Interviewer: The target is a DUF2007 domain-containing protein from Cyanobacteriota: MEQTHKIIEFPNLPLAVYREIAAHLRQLEGVSVDLIPQTSSEFDYYQSQIAGLSVSWTSDAETRVKQILDYYKNRY

The starting binder is a nanobody: QVQLVETGGGLVQAGGSLRLSCATSGFAVRTNLTGWYRQAPGKERELVASILRTGVTVYADSVKGRFTISRDNAKNTISLEMNSLKPDDTAVYYCNINPSVGSLDDNWGQGTQVTVSS

A model of the two together, with the target as the first chain:
């Protein structure tokens, strides 16, 4: 199955929100999500323990992935 | 006006090295998600390496330990140093910058061909 893999950032979001986004995405068939921990010496830059999301999806899920990401982009 | 121009591709023997460079304009590499992707014939474009805004780097498992991504904020360039090249690394390599939070809308260069002979 063909997959797309992208890195997605939401600066300044707390761990709880990143976990919420990941949970919504993981409910979709064909989607895998990993949280990328903040390990840079610039940890205080965004005051977040998470640097971003690593998301992979099959083409069938792309529209729903975009809808979920747009929801969180517009909410926060 | 956003422009991304890749250079440094070419033909190299297995075990060799190449250094790719991406000159960017329109967006600062320091403050944006940047990366390198590649696309082999008949395959989907795949992530090779990325630098997040925070400075955290991510590598595909297939290239860990062999490739190094870096950025030069003063020159506004992104580089990919590729060592211990394998025939499976043969692909067109694309520079990428994504200035939008939470978006999948990326900016791409034209690509540079890397061919690794056995």
């Amino acid at each position: 199955m063909e997959q797309t893999h992208k890195i997605i950032e939401f600066p300044n979001l707390p761990l709880a929100v990143y976990r919420e986004i990941a949970a919504h995405l993981r409910q979709l068939e064909g989607v895998s999500v990993d949280l990328i921990p903040q390990t840079s010496s610039e940890f205080d830059y965004y005051q977040s323990q998470i640097a971003g999301l690593s998301v992979s999806w099959t083409s069938d899920a792309e529209t729903r992935v975009k809808q979920i990401l747009d929801y969180y982009k517009n909410r926060y | 006006q956003v422009q991304l121009v890749e250079t440094g591709g070419g033909l190299v023997q297995a075990g060799g090295s190449l250094r790719l460079s991406c000159a960017t304009s329109g967006f600062a590499v320091r403050t944006n998600l940047t990366g390198w992707y590649r696309q082999a014939p008949g395959k989907e474009r795949e992530l090779v390496a990325s630098i997040l805004r925070t400075g955290v780097t991510v590598y595909a498992d297939s290239v860990k330990g062999r490739f190094t991504i870096s950025r030069d904020n003063a020159k506004n360039t992104i580089s990919l140093e590729m060592n211990s090249l394998k025939p499976d690394d043969t692909a067109v390599y694309y520079c990428n910058i994504n200035p939008s939070v939470g978006s999948l809308d990326d900016n791409w260069g034209q690509g540079t061909q890397v061919t690794v002979s056995s």

With each chain numbered sequentially, where do they meet?

Designer: The nanobody's CDR loops and some framework residues cover the target's strand around K6, I7 and I8, the following loop from E9 to P11, nearby I36, Q38, A51 and W57, and a helix bearing K66 and L69. All structures and outcomes here come from computation, not laboratory measurement. Each round is compared with the parent, the best design so far.

Interviewer: The first substitution is L104Y, in the binder's CDR3. The leucine rests against the target's K6, I8, W57, K66 and L69. Should it be avoided?

Designer: Not necessarily; it's predicted to be neutral, so the parent stays. Tyrosine lies along the target's K66, L69 and D70 and hydrogen-bonds to D70, perhaps offsetting the lost packing on K6, I8 and W57.

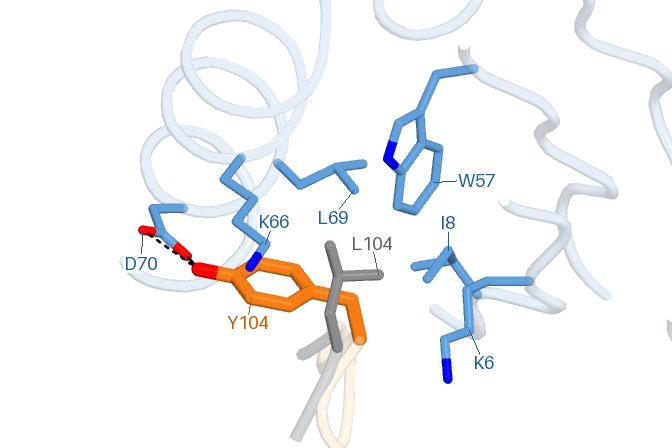
L104Y near the target's W57, L69 and D70, with the old side chain gray, the new one orange and target residues blue. Dashes in these pictures mark polar contacts in a single prediction; the text goes by what most predictions agree on, which may be fewer bonds.

Interviewer: The binder's D106 forms a salt bridge with the target's K6. If we make D106Y, do we lose affinity?

Designer: No, we gain predicted affinity, and this becomes the parent. Tyrosine packs against K6 and hydrogen-bonds to the target's I7 backbone. The binder's L104 also gains a backbone hydrogen bond to K6, and its V58 reaches I7. A closer fit along the strand probably outweighs an exposed charge pair.

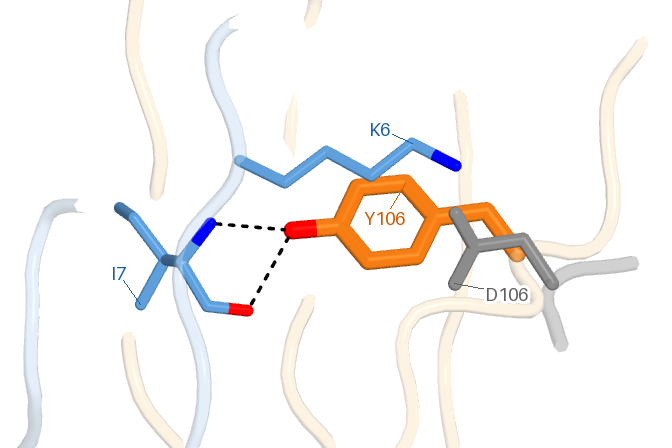
D106Y beside the target's K6 and I7.

Interviewer: In CDR2, T54 hydrogen-bonds to the target's Q38, and V58 touches its I7 and I36. Do T54H and V58T together damage the interface?

Designer: No, predicted binding holds, though neither is kept. Histidine only grazes Q38 and threonine only grazes I7, suggesting the original contacts are dispensable.

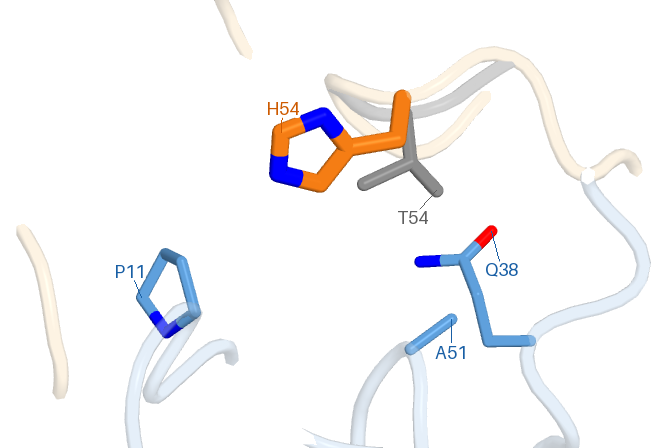
T54H near the target's P11, Q38 and A51.

Interviewer: N32, in CDR1, has no stable contact with the target. Is N32Y tolerated?

Designer: Yes, with predicted affinity about unchanged, and the parent stays. Tyrosine finds no lasting partner either.

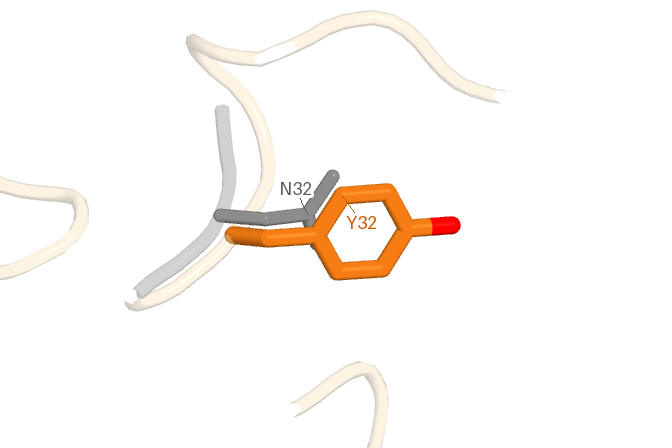
N32Y, with no target residue close enough to show.

Interviewer: Next, P99L accompanies L104Y in CDR3. P99 makes no steady contact, while L104 nestles between the target's strand and helix. Does the pair sacrifice binding strength?

Designer: No, modelled strength improves, and both enter the parent. Y104 keeps the backbone bond to K6, lies along the helix and bonds to D70. L99 stays off the target, though it might alter the loop's shape. L104Y was neutral before Y106 arrived and P99L is untested alone, so the credit can't be divided.

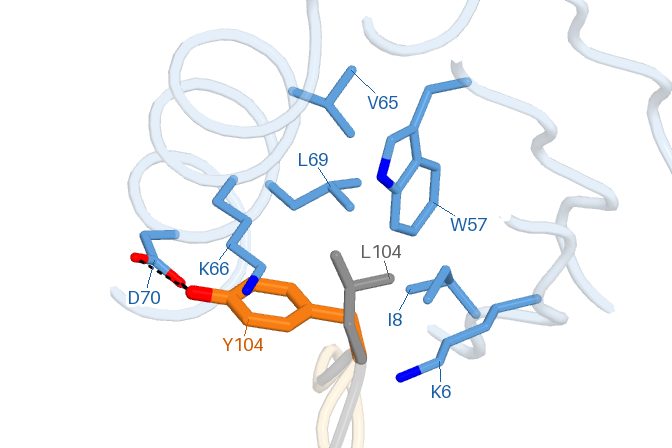
L104Y among the target's K6, W57, K66, L69 and D70.

Interviewer: A28, in CDR1, sits clear of the target, and T54 bonds to its Q38. Should A28L with T54L be avoided?

Designer: Not necessarily; the prediction is neutral, and the parent stands. L28 makes no steady contact. L54 packs against Q38 and forms a backbone hydrogen bond to the target's S40, possibly an even exchange.

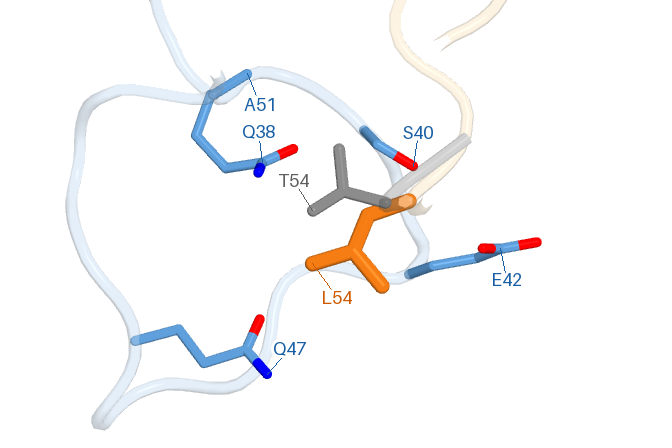
T54L near the target's Q38 and S40.

Interviewer: V101, in CDR3, leans on the target's F10 and P11. If we make V101P, does affinity fall?

Designer: No, computed affinity is kept, as is the parent. Proline retains only the P11 contact, so touching F10 seems optional.

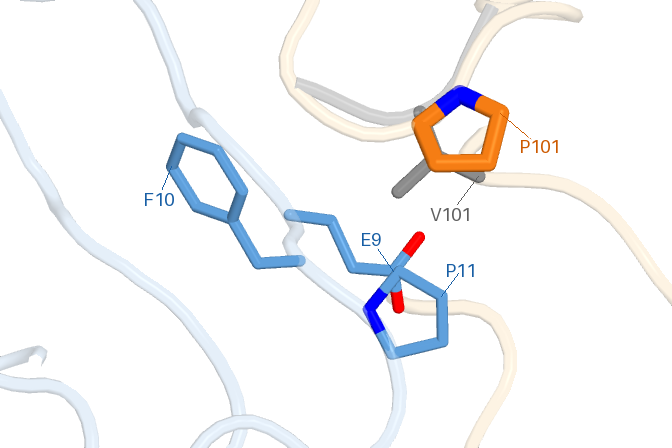
V101P beside the target's E9, F10 and P11.

Interviewer: Now L33G, N98D, G102S and Y104L. The binder's L33 packs against the target's I7, N98 grazes it, G102 pairs backbones with E9, and Y104 bonds to K6 and D70. Would these damage the interface?

Designer: Yes, predicted binding suffers badly, and they are discarded. The nanobody shifts, losing framework contacts with the target's E2, Q3 and H5. G33 gains a backbone bond to E9, but S102 loses its own, and L104 loses both hydrogen bonds. D98 puts a negative charge beside E9. Repulsion and broken backbone pairing are plausible causes, though neither is isolated.

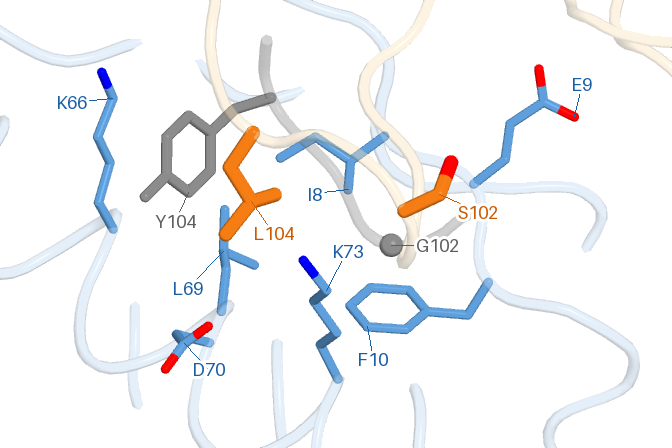
Y104L and G102S near the target's E9, L69, D70 and K73.

Interviewer: What about L33I, T54S, Y104L and Y106D? The old residues respectively meet the target's I7, its Q38, its K6 and helix, and its K6 and I7. Is that set tolerated?

Designer: No, much predicted affinity is lost, so the parent stays. I33 moves onto I8 and E9, S54 still bonds to Q38, and D106 restores the K6 salt bridge. The hydrogen bonds from both tyrosine positions disappear, as does the binder's R53 salt bridge to E9. Undoing Y106 probably contributes, given the second round.

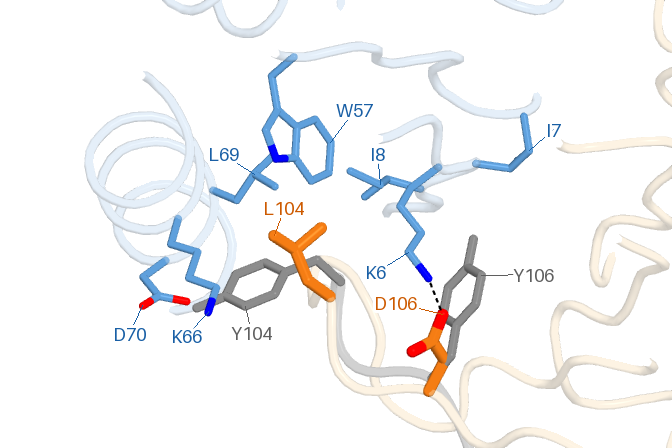
Y104L and Y106D near the target's K6, I7, W57 and D70.

Interviewer: T34, in CDR1, has no lasting partner on the target. Does T34M sacrifice binding strength?

Designer: No, modelled strength is preserved, but it isn't carried forward. Methionine also stays off the target, and the binder's E44 loses contact with Q3 at no apparent cost.

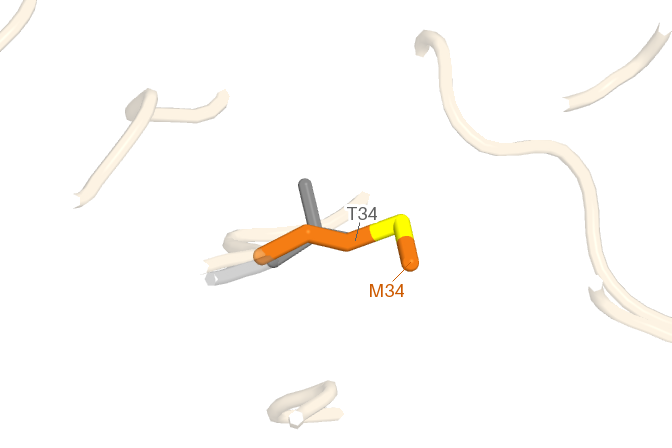
T34M, with no target residue within drawing range.

Interviewer: Should T54L alone be avoided, given the threonine's hydrogen bond to the target's Q38?

Designer: Not necessarily; it's computed to be neutral, leaving the parent unchanged. Leucine simply packs against Q38, again suggesting that bond is expendable.

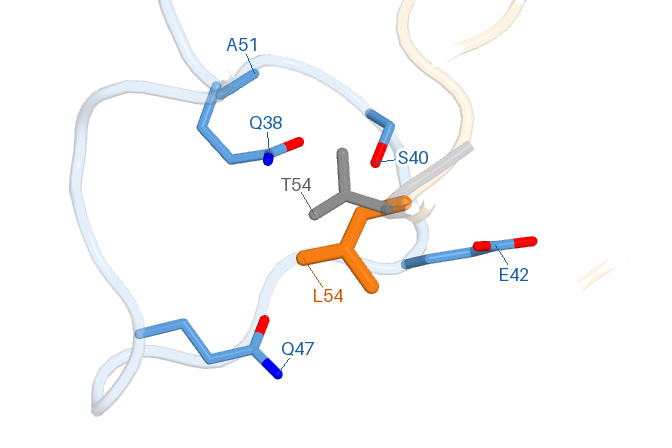
T54L with the target's Q38, S40 and A51.

Interviewer: The binder's L52 covers the target's I7, E9, I36 and A51. V101 touches F10 and P11, G102 bonds to E9, and S103 brushes I7, I8 and K73. If we make L52S, V101W, G102H and S103W, do we lose affinity?

Designer: Yes, predicted affinity falls sharply, and the set is dropped. No reliable binding arrangement emerges, so new contacts can't be read. Serine may leave a hydrophobic patch uncovered, while the large rings may crowd CDR3.

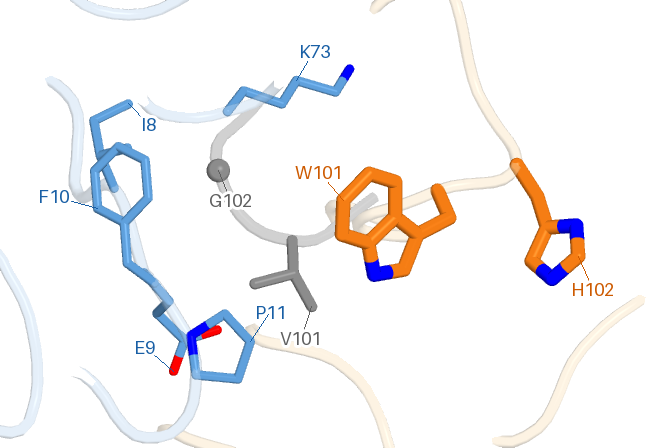
V101W and G102H overlaid on the parent's pose, near the target's E9, F10 and P11.

Interviewer: Next come T31N, N32Y, T54L and V101P. The CDR1 pair make no steady contact, T54 bonds to the target's Q38, and V101 meets its F10 and P11. Do these harm the interface?

Designer: No, they likely benefit binding, by the prediction, and all join the parent. N31 and Y32 stay off the target, L54 rests on Q38, and P101 on P11. The binder's R53 shifts its packing from E9 to P11. These contacts don't explain the gain. T31N is untested alone and the others were individually neutral, so either it or the combination could be responsible.

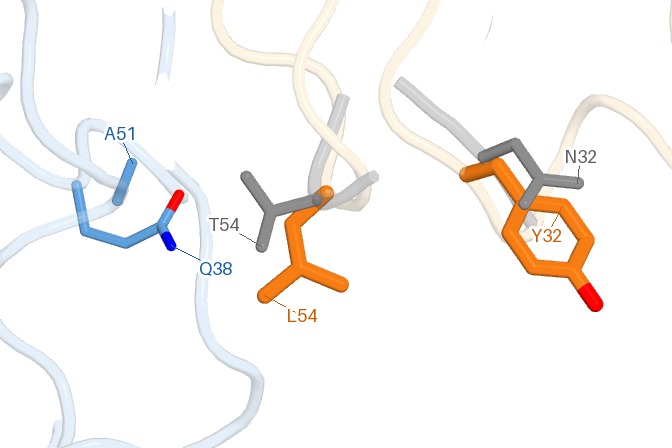
T54L and N32Y, with the target's Q38 and A51.

Interviewer: R53, in CDR2, makes a backbone hydrogen bond to the target's E9 and touches its P11. Is R53Y tolerated?

Designer: No, predicted affinity is lost, so arginine stays. Tyrosine keeps that bond and packs on E9 and P11, but the binder's L33 leaves E9 and its Y104 leaves D70, despite new CDR3 contacts with K6, I8 and K73. Those shifts may matter, as may removing a positive charge near E9, although this parent has no salt bridge there.

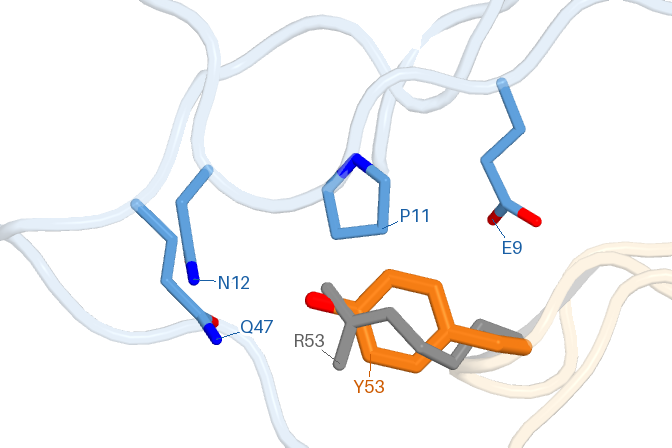
R53Y near the target's E9, P11 and N12.

Interviewer: Consider L52V, R53K, V56A and G102D. L52 covers the patch around the target's I7, V56 touches its A51, and R53 and G102 bond to its E9. Do these sacrifice binding strength?

Designer: Yes, modelled strength drops steeply, and none is retained. The complex has no dependable predicted arrangement. Smaller side chains could loosen CDR2's packing, and aspartate could repel E9, but the effects can't be separated.

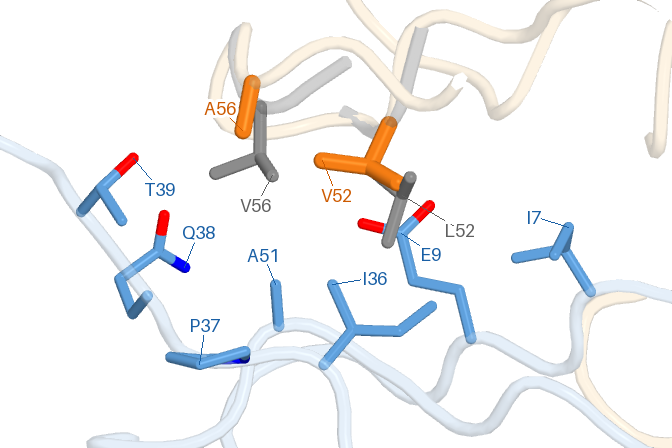
L52V and V56A overlaid on the parent's pose, near the target's I7, I36 and A51.

Interviewer: L33 contacts the target's I7 and E9, L54 its Q38, and R53 and G102 its E9. Should the combination of L33S, R53Y, L54P and G102R be avoided?

Designer: Yes, predicted binding drops heavily, with the binder's placement uncertain, and the parent stands. R53Y was already unfavorable alone. Losing the leucine at 33 and the small, flexible glycine may add to that.

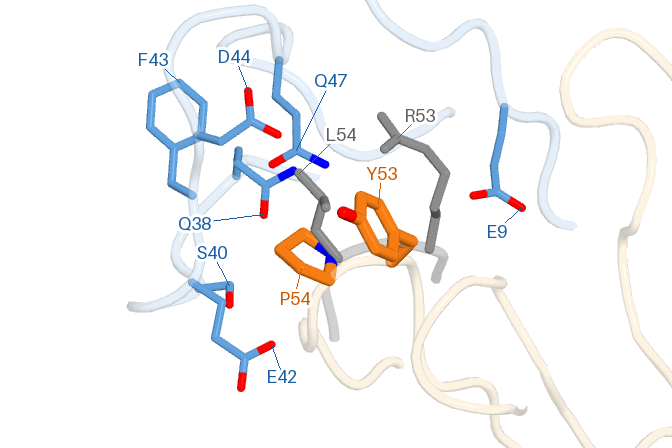
L54P and R53Y near the target's E9, Q38 and S40.

Interviewer: A28 still has no steady target contact. If we make A28L alone, do we lose affinity?

Designer: No, expected affinity holds, and the parent stays. Leucine doesn't engage the target either.

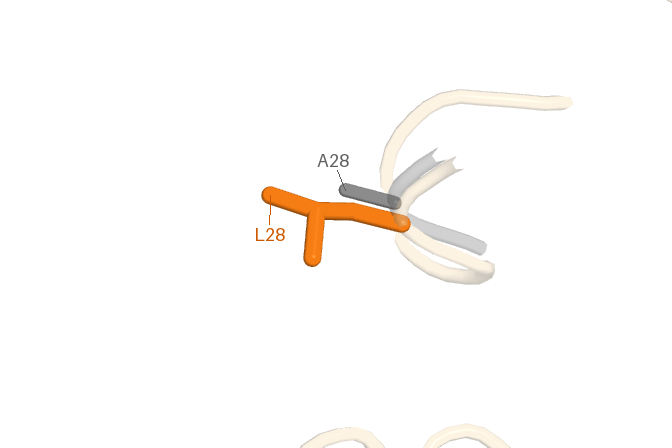
A28L, with no target residue near enough to appear.

Interviewer: Now L33S, L54V, V58G and Y104T. The old residues respectively touch the target's I7 and E9, its Q38, its I36, and its K6 and helix. Does this set damage the interface?

Designer: Yes, predicted binding suffers greatly, and it is discarded. S33 and V54 merely brush the target, and G58 loses contact. T104 keeps the K6 backbone bond and touches I8, W57 and K66, but gives up L69 and D70. Every side chain shrinks, so accumulated loss of packing is a likely explanation.

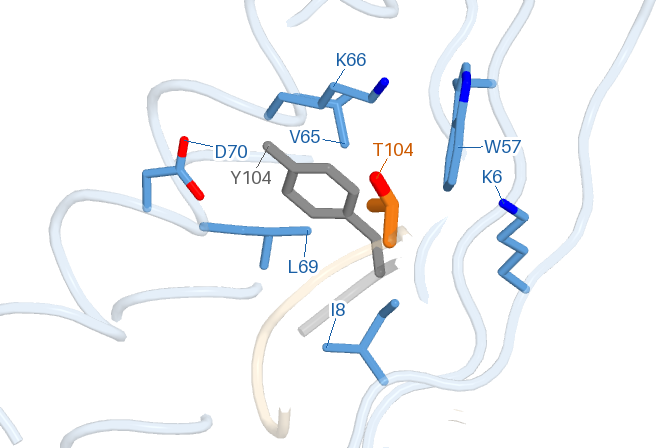
Y104T among the target's I8, W57, K66, L69 and D70.

Interviewer: That completes the rounds. Which design comes out best?

Designer: The one carrying T31N, N32Y, T54L, P99L, V101P, L104Y and D106Y. Its interface is confidently modelled, and it is predicted to bind far better than the start: QVQLVETGGGLVQAGGSLRLSCATSGFAVRNYLTGWYRQAPGKERELVASILRLGVTVYADSVKGRFTISRDNAKNTISLEMNSLKPDDTAVYYCNINLSPGSYDYNWGQGTQVTVSS

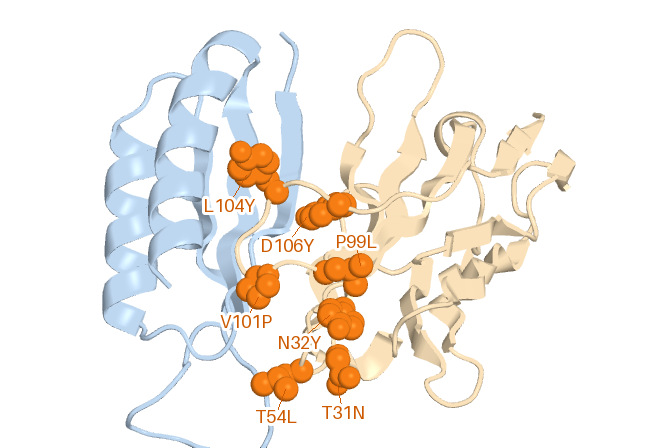
The final complex, with the target pale blue, the binder pale orange and side chains that differ from the start as orange spheres.

Interviewer: So what does this target want from a binder?

Designer: The predictions favor a close fit along its H5 to E9 stretch. The binder's Y37, Y106 and G102 hydrogen-bond to that backbone, while L33, L47 and L52 cover I7 with hydrophobic side chains. The clearest single preferences are tyrosine over aspartate at binder position 106, and arginine over tyrosine at 53. At 104 they favor a large side chain reaching the helix, with tyrosine adding a bond to D70. Position 54 is permissive, and 101 takes valine or proline.

They disfavor sets that replace the binder's L33 or G102, shrink its L52, or bring negative charge near the target's E9. Those changes were only made in combination, so each individual warning remains an inference.